# Editing a nanobody against ribosomal protein bS20

The target is the bacterial small ribosomal subunit protein bS20.

Target sequence: MDRHAQQFKRERQDKKRRERNIAAMSKLRSAVKNVLASSKQDEAEKLYKDAVSIIDKAAGKGLIKKNTAARRKSRITRHLNSLA

Starting nanobody, numbered sequentially along the chain: QVQLVESGGGSVQAGGSLRLSCAASGSTSRLRIMGWFRQAPGKEREGVAALLTGSGTTYYANSVKGRFTVSLDNAKNTVYLQMNSLKPEDTALYYCAAASRVVLDGYLEGNYQYWGQGTQVTVSA

Structure prediction before any mutation:
């Protein structure tokens, strides 16, 4: 059995996992940013639904902690409720 | 301030359809979310569907996705629940609910400010 081939495979898989996590965090930050930048109620509501889904999925995967997810949702919820 | 009156309940055989209506009156322009809940005998009330009034964005419980549709007629201040492919498990007292703000813990959780009296839906096998 070639130990170097097995180690190389594990390192490649670890790199792919890290890249997926970075992309997922970028998507989450963009979703939150889009809600906070919105000013029209109808637009903000659609962006809010998307952002909540992304935040909840990230928390379910362990990408972010439950308390972090709650704080992010609280901020975008306050923004949504502040719109006339 | 806001009064909600449900209608459209009744009895139907499994596989059938019903459309519930919820007429809102009073200070309805400030409502941000409207929803439907149901309670079967001996069970806790559960969220079925909800709608954000600005965009019409909708939310559904997993048990009703693909079968139920919530909609809003702004001109009539009336929210509807179209229930298709009904099952005996859908038998319950159905309530309309509304609020002037979206709550953090979601749209199906039952922390709404205004509630109707309910309309009975009975689905026979």
């Amino acid at each position: 059995m070639d130990r170097h081939a097995q180690q190389f495979k594990r390192e490649r898989q670890d790199k792919k996992r890290r890249e997926r996590n970075i992309a997922a965090m970028s998507k989450l930050r963009s979703a939150v940013k889009n809600v906070l930048a919105s000013s029209k109620q109808d637009e903000a509501e659609k962006l809010y639904k998307d952002a909540v889904s992304i935040i909840d999925k990230a928390a379910g995967k362990g990408l972010i902690k439950k308390n972090t997810a709650a704080r992010r949702k609280s901020r975008i919820t306050r923004h949504l409720n502040s719109l006339a | 301030q806001v009064q909600l009156v449900e209608s459209g309940g009744g009895s139907v055989q499994a596989g059938g359809s019903l459309r519930l209506s919820c007429a809102a009156s009073g200070s309805t322009s400030r409502l941000r979310i409207m929803g439907w809940f149901r309670q079967a005998p001996g069970k806790e009330r559960e969220g079925v569907a909800a709608l954000l009034t600005g965009s019409g964005t909708t939310y559904y419980a997993n048990s009703v996705k693909g079968r139920f549709t919530v909609s809003l007629d702004n001109a009539k201040n009336t929210v509807y629940l179209q229930m298709n492919s009904l099952k005996p498990e859908d038998t319950a007292l159905y309530y309309c609910a509304a609020a002037s703000r979206v709550v953090l813990d979601g749209y199906l959780e039952g922390n709404y400010q205004y509630w109707g009296q309910g309309t009975q839906v009975t689905v026979s096998a």

Every structure and effect described here comes from a model's prediction of the interface, not from measurement.

## Mutant 1: S55R

Due to S55R, the predicted interaction is severely undermined. In the starting design, our first reference, Ser55 of the binder's CDR2 loop lies against target Asp42, Glu45 and Lys46, and hydrogen-bonds to Glu45 through both backbone and side chain. With arginine, the model cannot place the binder reliably. A positive charge looks attractive beside two acids, but this site probably needs serine's small size and hydroxyl.

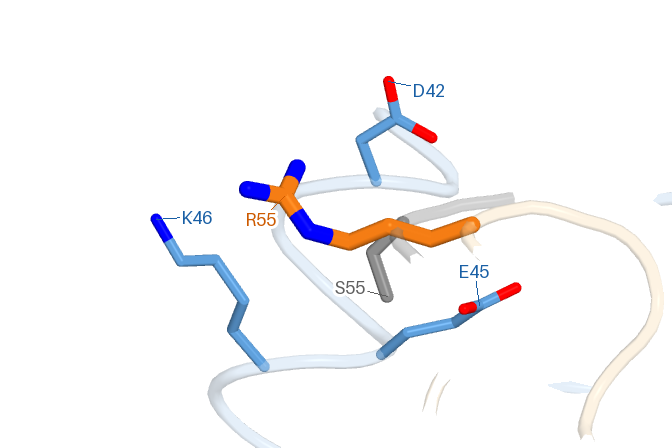
S55R is shown with the old side chain in gray, the new one in orange, and target Asp42, Glu45 and Lys46 in blue. Dashes in these pictures mark polar contacts in a single prediction; the description keeps to bonds found in a majority of the models.

## Mutant 2: V102Y

V102Y is predicted to make the nanobody a tighter binder than the reference. Val102, in CDR3, touches target Tyr48 and Leu80, and its backbone hydrogen-bonds to Asn81. Tyrosine gives up Tyr48 but keeps the rest, adds packing against Glu45 and Asn81, and hydrogen-bonds to Gln41 and Glu45.

The long, hydroxyl-tipped ring thus bridges two helical stretches of the target. That apparently outweighs the loss of a hydrogen bond from binder Arg32 to the backbone of target Leu83. This mutant becomes the reference.

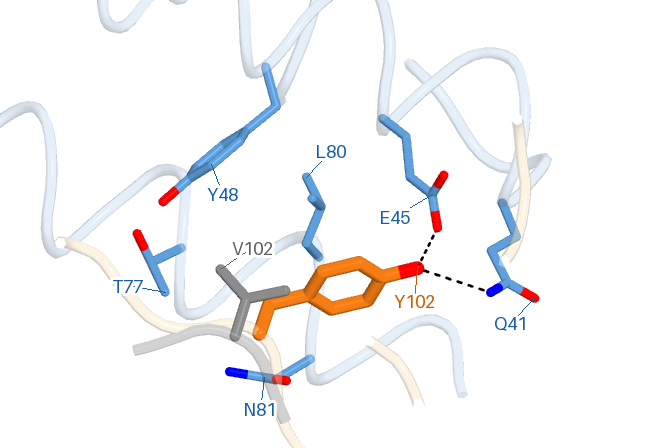
V102Y is shown with target Gln41, Glu45, Tyr48, Thr77, Leu80 and Asn81.

## Mutant 3: G54K

The computed effect of G54K on binding is essentially nil. Gly54, in CDR2, makes a backbone hydrogen bond to target Glu45. Lysine preserves it and rests against Gln41 and Glu45, but binder Tyr102 loses its hydrogen bond to Gln41. Gain and loss may cancel, and the reference keeps glycine.

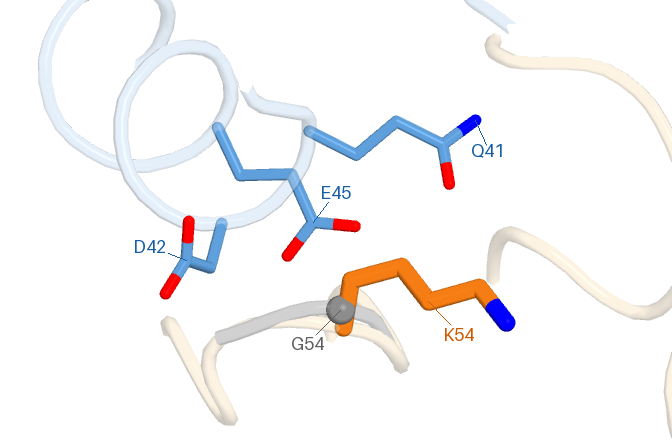
G54K is shown with target Gln41, Asp42 and Glu45.

## Mutant 4: L104W

For L104W, the predicted verdict is an impaired binder. Leu104, in CDR3, leans on target Lys73. Tryptophan does too, and adds a backbone hydrogen bond to target Tyr48, so the contacts do not explain the decline. Leucine stays.

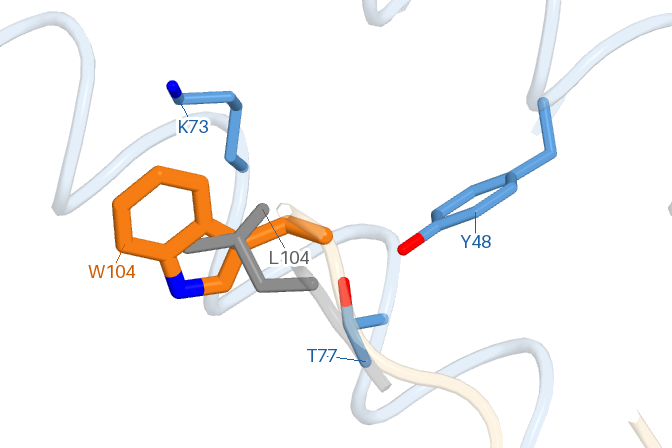
L104W is shown with target Tyr48, Lys73 and Thr77.

## Mutant 5: T53H

Per the model, binding after T53H moves sharply downward from the reference. Thr53, in CDR2, only grazes target Gln41 and Glu45, and histidine grazes Glu45 alone. So small a change hardly accounts for the drop. Threonine may instead help shape the loop that presents its neighbors to the target, and it is retained.

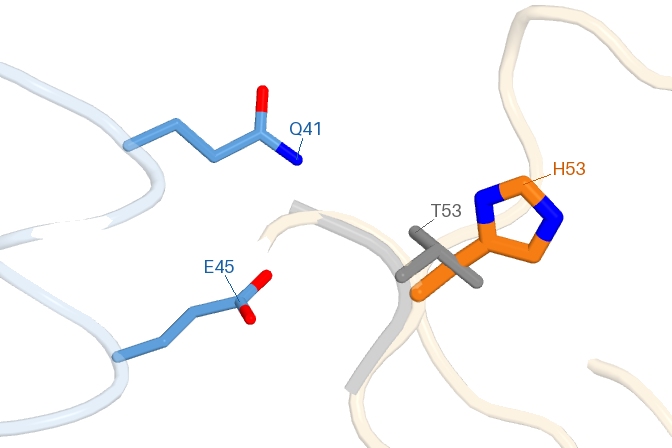
T53H is shown with target Gln41 and Glu45.

## Mutant 6: Y102L

With Y102L, the modelled interaction is weakened. Leucine keeps the contact with target Leu80 and the backbone hydrogen bond to Asn81, but loses tyrosine's hydrogen bonds to Gln41 and Glu45 and its packing against Glu45 and Asn81. A purely hydrophobic side chain seems to do only part of the job, as valine did. Tyr102 stays.

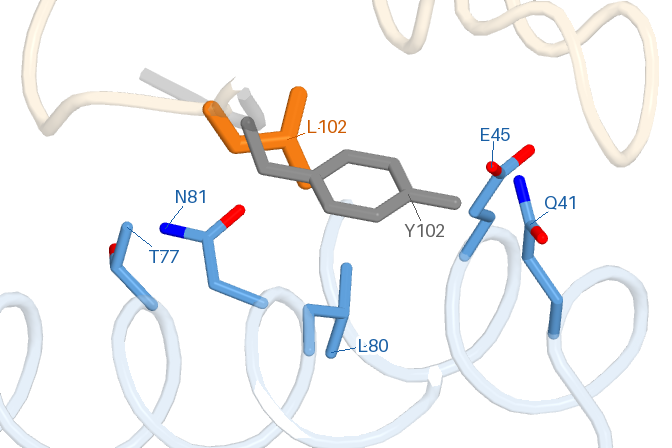
Y102L is shown with target Gln41, Glu45, Thr77, Leu80 and Asn81.

## Mutant 7: A99V

A99V is expected to make the nanobody bind more tightly than the reference. Neither alanine nor valine at this CDR3 position has a lasting contact with the target, so any explanation is indirect. The larger, branched side chain might help settle the base of the loop. The edit is carried forward alongside V102Y.

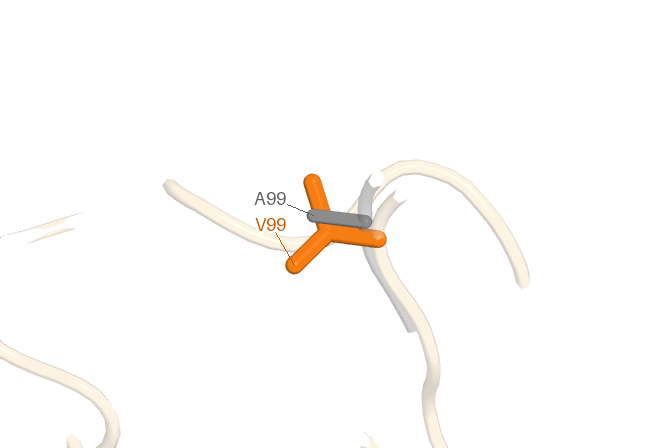
A99V is shown with no target residue near enough to draw.

## Mutant 8: G54Y

The predicted effect of G54Y on binding is unfavorable. Tyrosine keeps glycine's backbone hydrogen bond to target Glu45 and adds packing against Gln41, Asp42 and Glu45. More contact need not mean a better design: a bulky ring may screen these polar groups from water without offering them new partners. Gly54 remains.

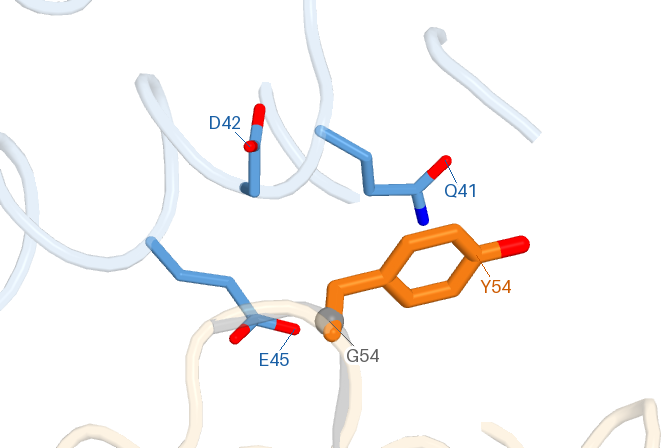
G54Y is shown with target Gln41, Asp42 and Glu45.

## Mutant 9: G54K

For G54K, now on the reference containing Val99, the computed verdict is an equivalent binder. Lysine retains the backbone hydrogen bond to target Glu45 and touches Gln41, Asp42 and Glu45, while binder Tyr102 again loses its bond to Gln41. Lysine covers the same residues as tyrosine did, so its flexibility and positive charge may be why this acidic patch tolerates it. The edit is not kept.

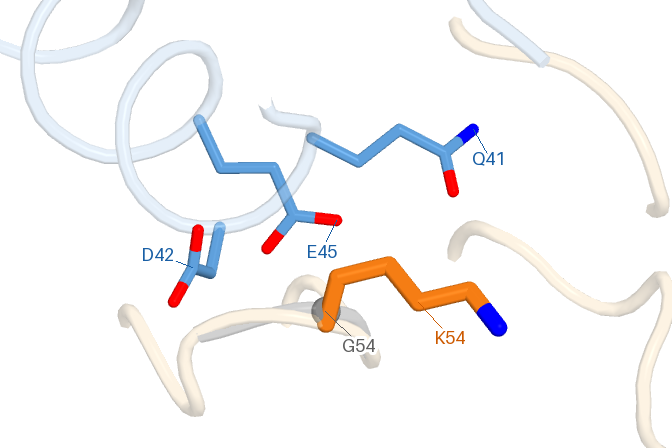
G54K is shown beside target Gln41, Asp42 and Glu45.

## Mutant 10: Y102E

Predicted binding after Y102E falls far below the reference. Tyrosine links target Gln41 and Glu45 with Leu80 and Asn81, whereas the glutamate mutant has no trustworthy placement from which to read contacts. Plausibly, it both removes the ring's packing surface and brings a repelling charge toward target Glu45. The reference keeps tyrosine.

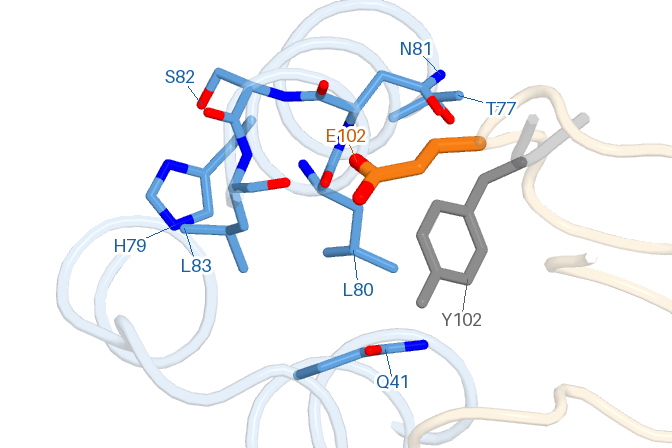
Y102E is laid onto the earlier design's pose, with target residues including Gln41, Thr77, Leu80 and Asn81.

## Mutant 11: G106V

Due to G106V, the predicted interaction is reinforced. This CDR3 position makes no persistent contact with the target before or after the edit, so contacts cannot explain the gain. Valine allows far fewer backbone conformations than glycine and might steady the loop. It joins Tyr102 and Val99 in the reference.

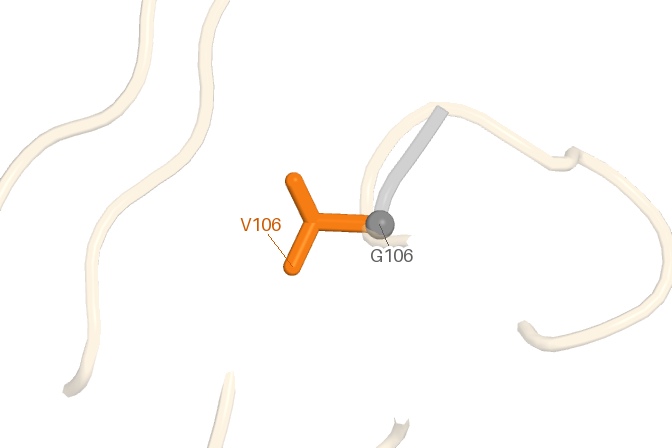
G106V is shown with no target residue near enough to draw.

## Mutant 12: G54L

G54L is predicted to make the nanobody a much looser binder than the reference. Leucine presses against target Gln41, Asp42 and Glu45, but glycine's backbone hydrogen bond to Glu45 disappears, as does the bond from binder Tyr102 to Gln41. Lysine and tyrosine both preserved that backbone bond. Losing it while laying a nonpolar group on acidic residues may explain the larger penalty. The edit is dropped.

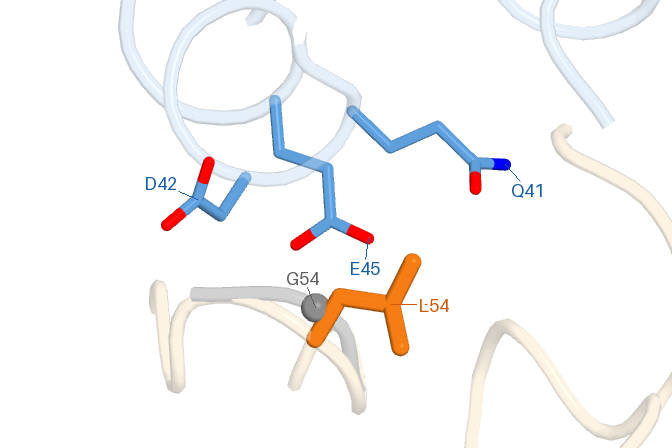
G54L is shown with target Gln41, Asp42 and Glu45.

## Mutant 13: G54K

With Val106 also present, G54K has no appreciable effect on computed binding. The trade is familiar: lysine keeps the backbone bond to target Glu45 and gains contact with Gln41, Asp42 and Glu45, at the cost of binder Tyr102's bond to Gln41. The two valine edits seem not to alter this balance, and glycine stays.

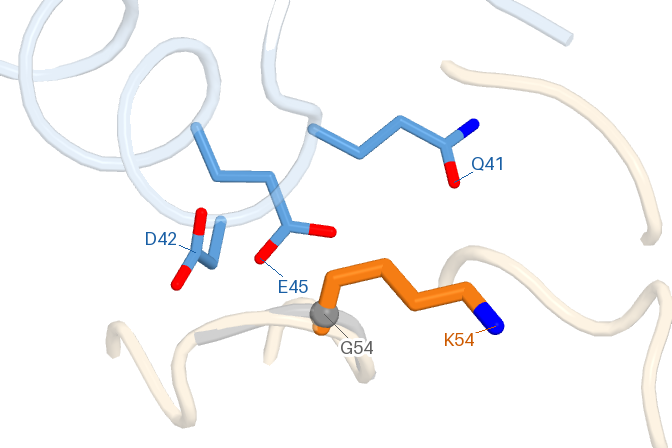
G54K is shown near target Gln41, Asp42 and Glu45.

## Mutant 14: T58Q

For T58Q, the model's verdict is a binder equivalent to the reference. Thr58, in CDR2, hydrogen-bonds to target Lys49 through its backbone, and glutamine does the same. A contact made by the main chain can survive a change of side chain, which probably explains the tolerance. Thr58 is retained.

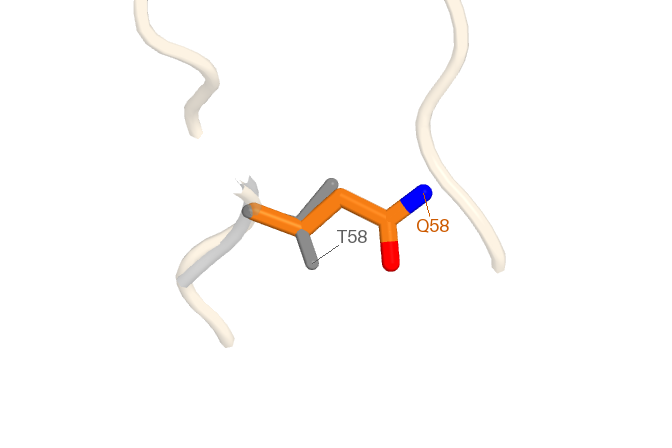
T58Q is shown with no target residue near enough to draw.

## Mutant 15: T57V

Per the model, binding after T57V moves neither clearly up nor down. Thr57, in CDR2, sits against target Lys49, and the similarly shaped valine touches both Lys46 and Lys49. Shape appears to matter more here than threonine's hydroxyl, and the extra contact brings no evident benefit. The reference is unchanged.

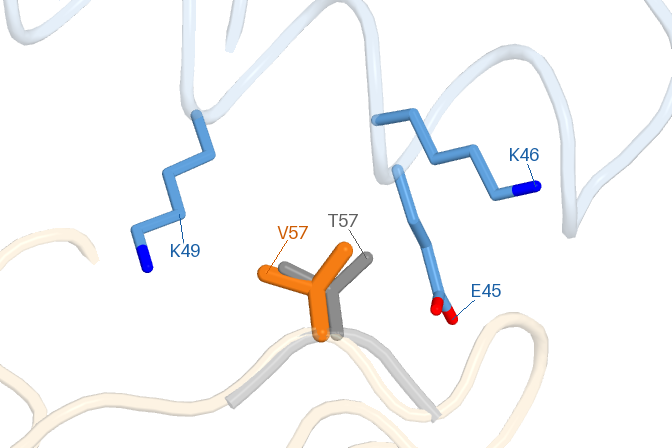
T57V is shown with target Glu45, Lys46 and Lys49.

## Mutant 16: T58D

T58D leaves the predicted interaction largely undisturbed. Aspartate keeps threonine's backbone hydrogen bond to target Lys49, but no salt bridge appears despite the opposite charges. As with glutamine, the backbone seems to do the work. The edit is not carried forward.

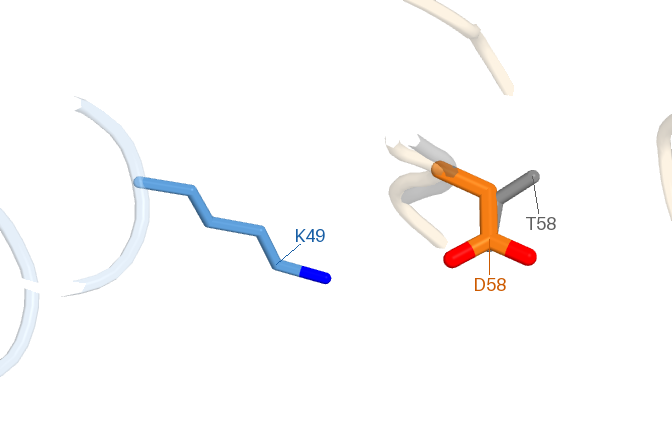
T58D is shown with target Lys49.

## Mutant 17: S55D

S55D is expected to make the nanobody a far looser binder than the reference. Serine nestles among target Asp42, Glu45 and Lys46 and hydrogen-bonds to Glu45, but with aspartate the model finds no dependable arrangement of the complex. Repulsion from the acids may contribute. Since arginine also fares badly, however, the simpler inference is that the site needs a small, neutral hydrogen-bond donor. Ser55 stays.

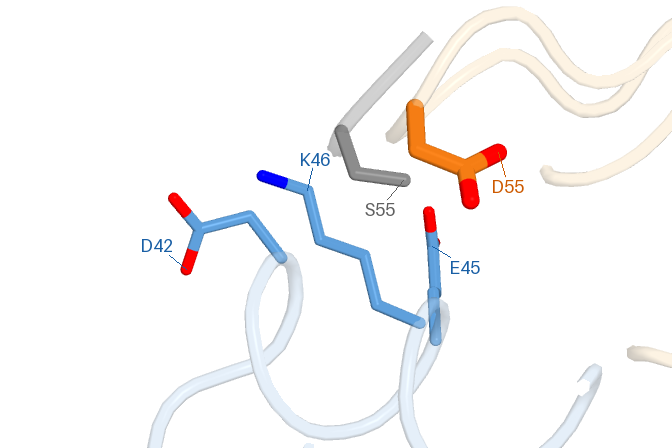
S55D is shown with target Asp42, Glu45 and Lys46.

## The resulting design

The best design carries A99V, V102Y and G106V. Its predicted binding is far better than that of the starting nanobody, and its interface is modelled with confidence.

Final sequence: QVQLVESGGGSVQAGGSLRLSCAASGSTSRLRIMGWFRQAPGKEREGVAALLTGSGTTYYANSVKGRFTVSLDNAKNTVYLQMNSLKPEDTALYYCAAVSRYVLDVYLEGNYQYWGQGTQVTVSA

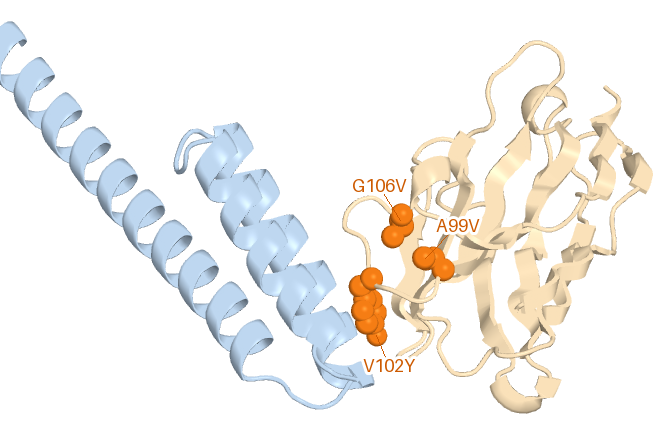
The whole final complex is shown with the target in pale blue, the binder in pale orange, and the side chains changed by A99V, V102Y and G106V as orange spheres.

## What bS20 wants from a binder

The predictions favor a binder that engages target Glu45 from two loops. In CDR3, they favor tyrosine at position 102, which packs against target Leu80 and Asn81 while hydrogen-bonding to Gln41 and Glu45. In CDR2, they favor small residues, Gly54 and Ser55, that hydrogen-bond to Glu45, with Leu52 packing alongside. Lysine is tolerated at position 54 but gains nothing.

Binder Thr57, Thr58 and Tyr59 meet target Lys49, and the substitutions tried at 57 and 58 make little difference. Against target Lys73, binder Leu104 is preferred to tryptophan. Valines at binder positions 99 and 106 are favored without steady target contact, perhaps because they support CDR3.

On the binder, the predictions argue against arginine or aspartate at 55, leucine or tyrosine at 54, histidine at 53, and exchanging Tyr102 for an aliphatic or acidic side chain. Above all, they favor preserving the hydrogen bonds around target Glu45 over simply adding contact.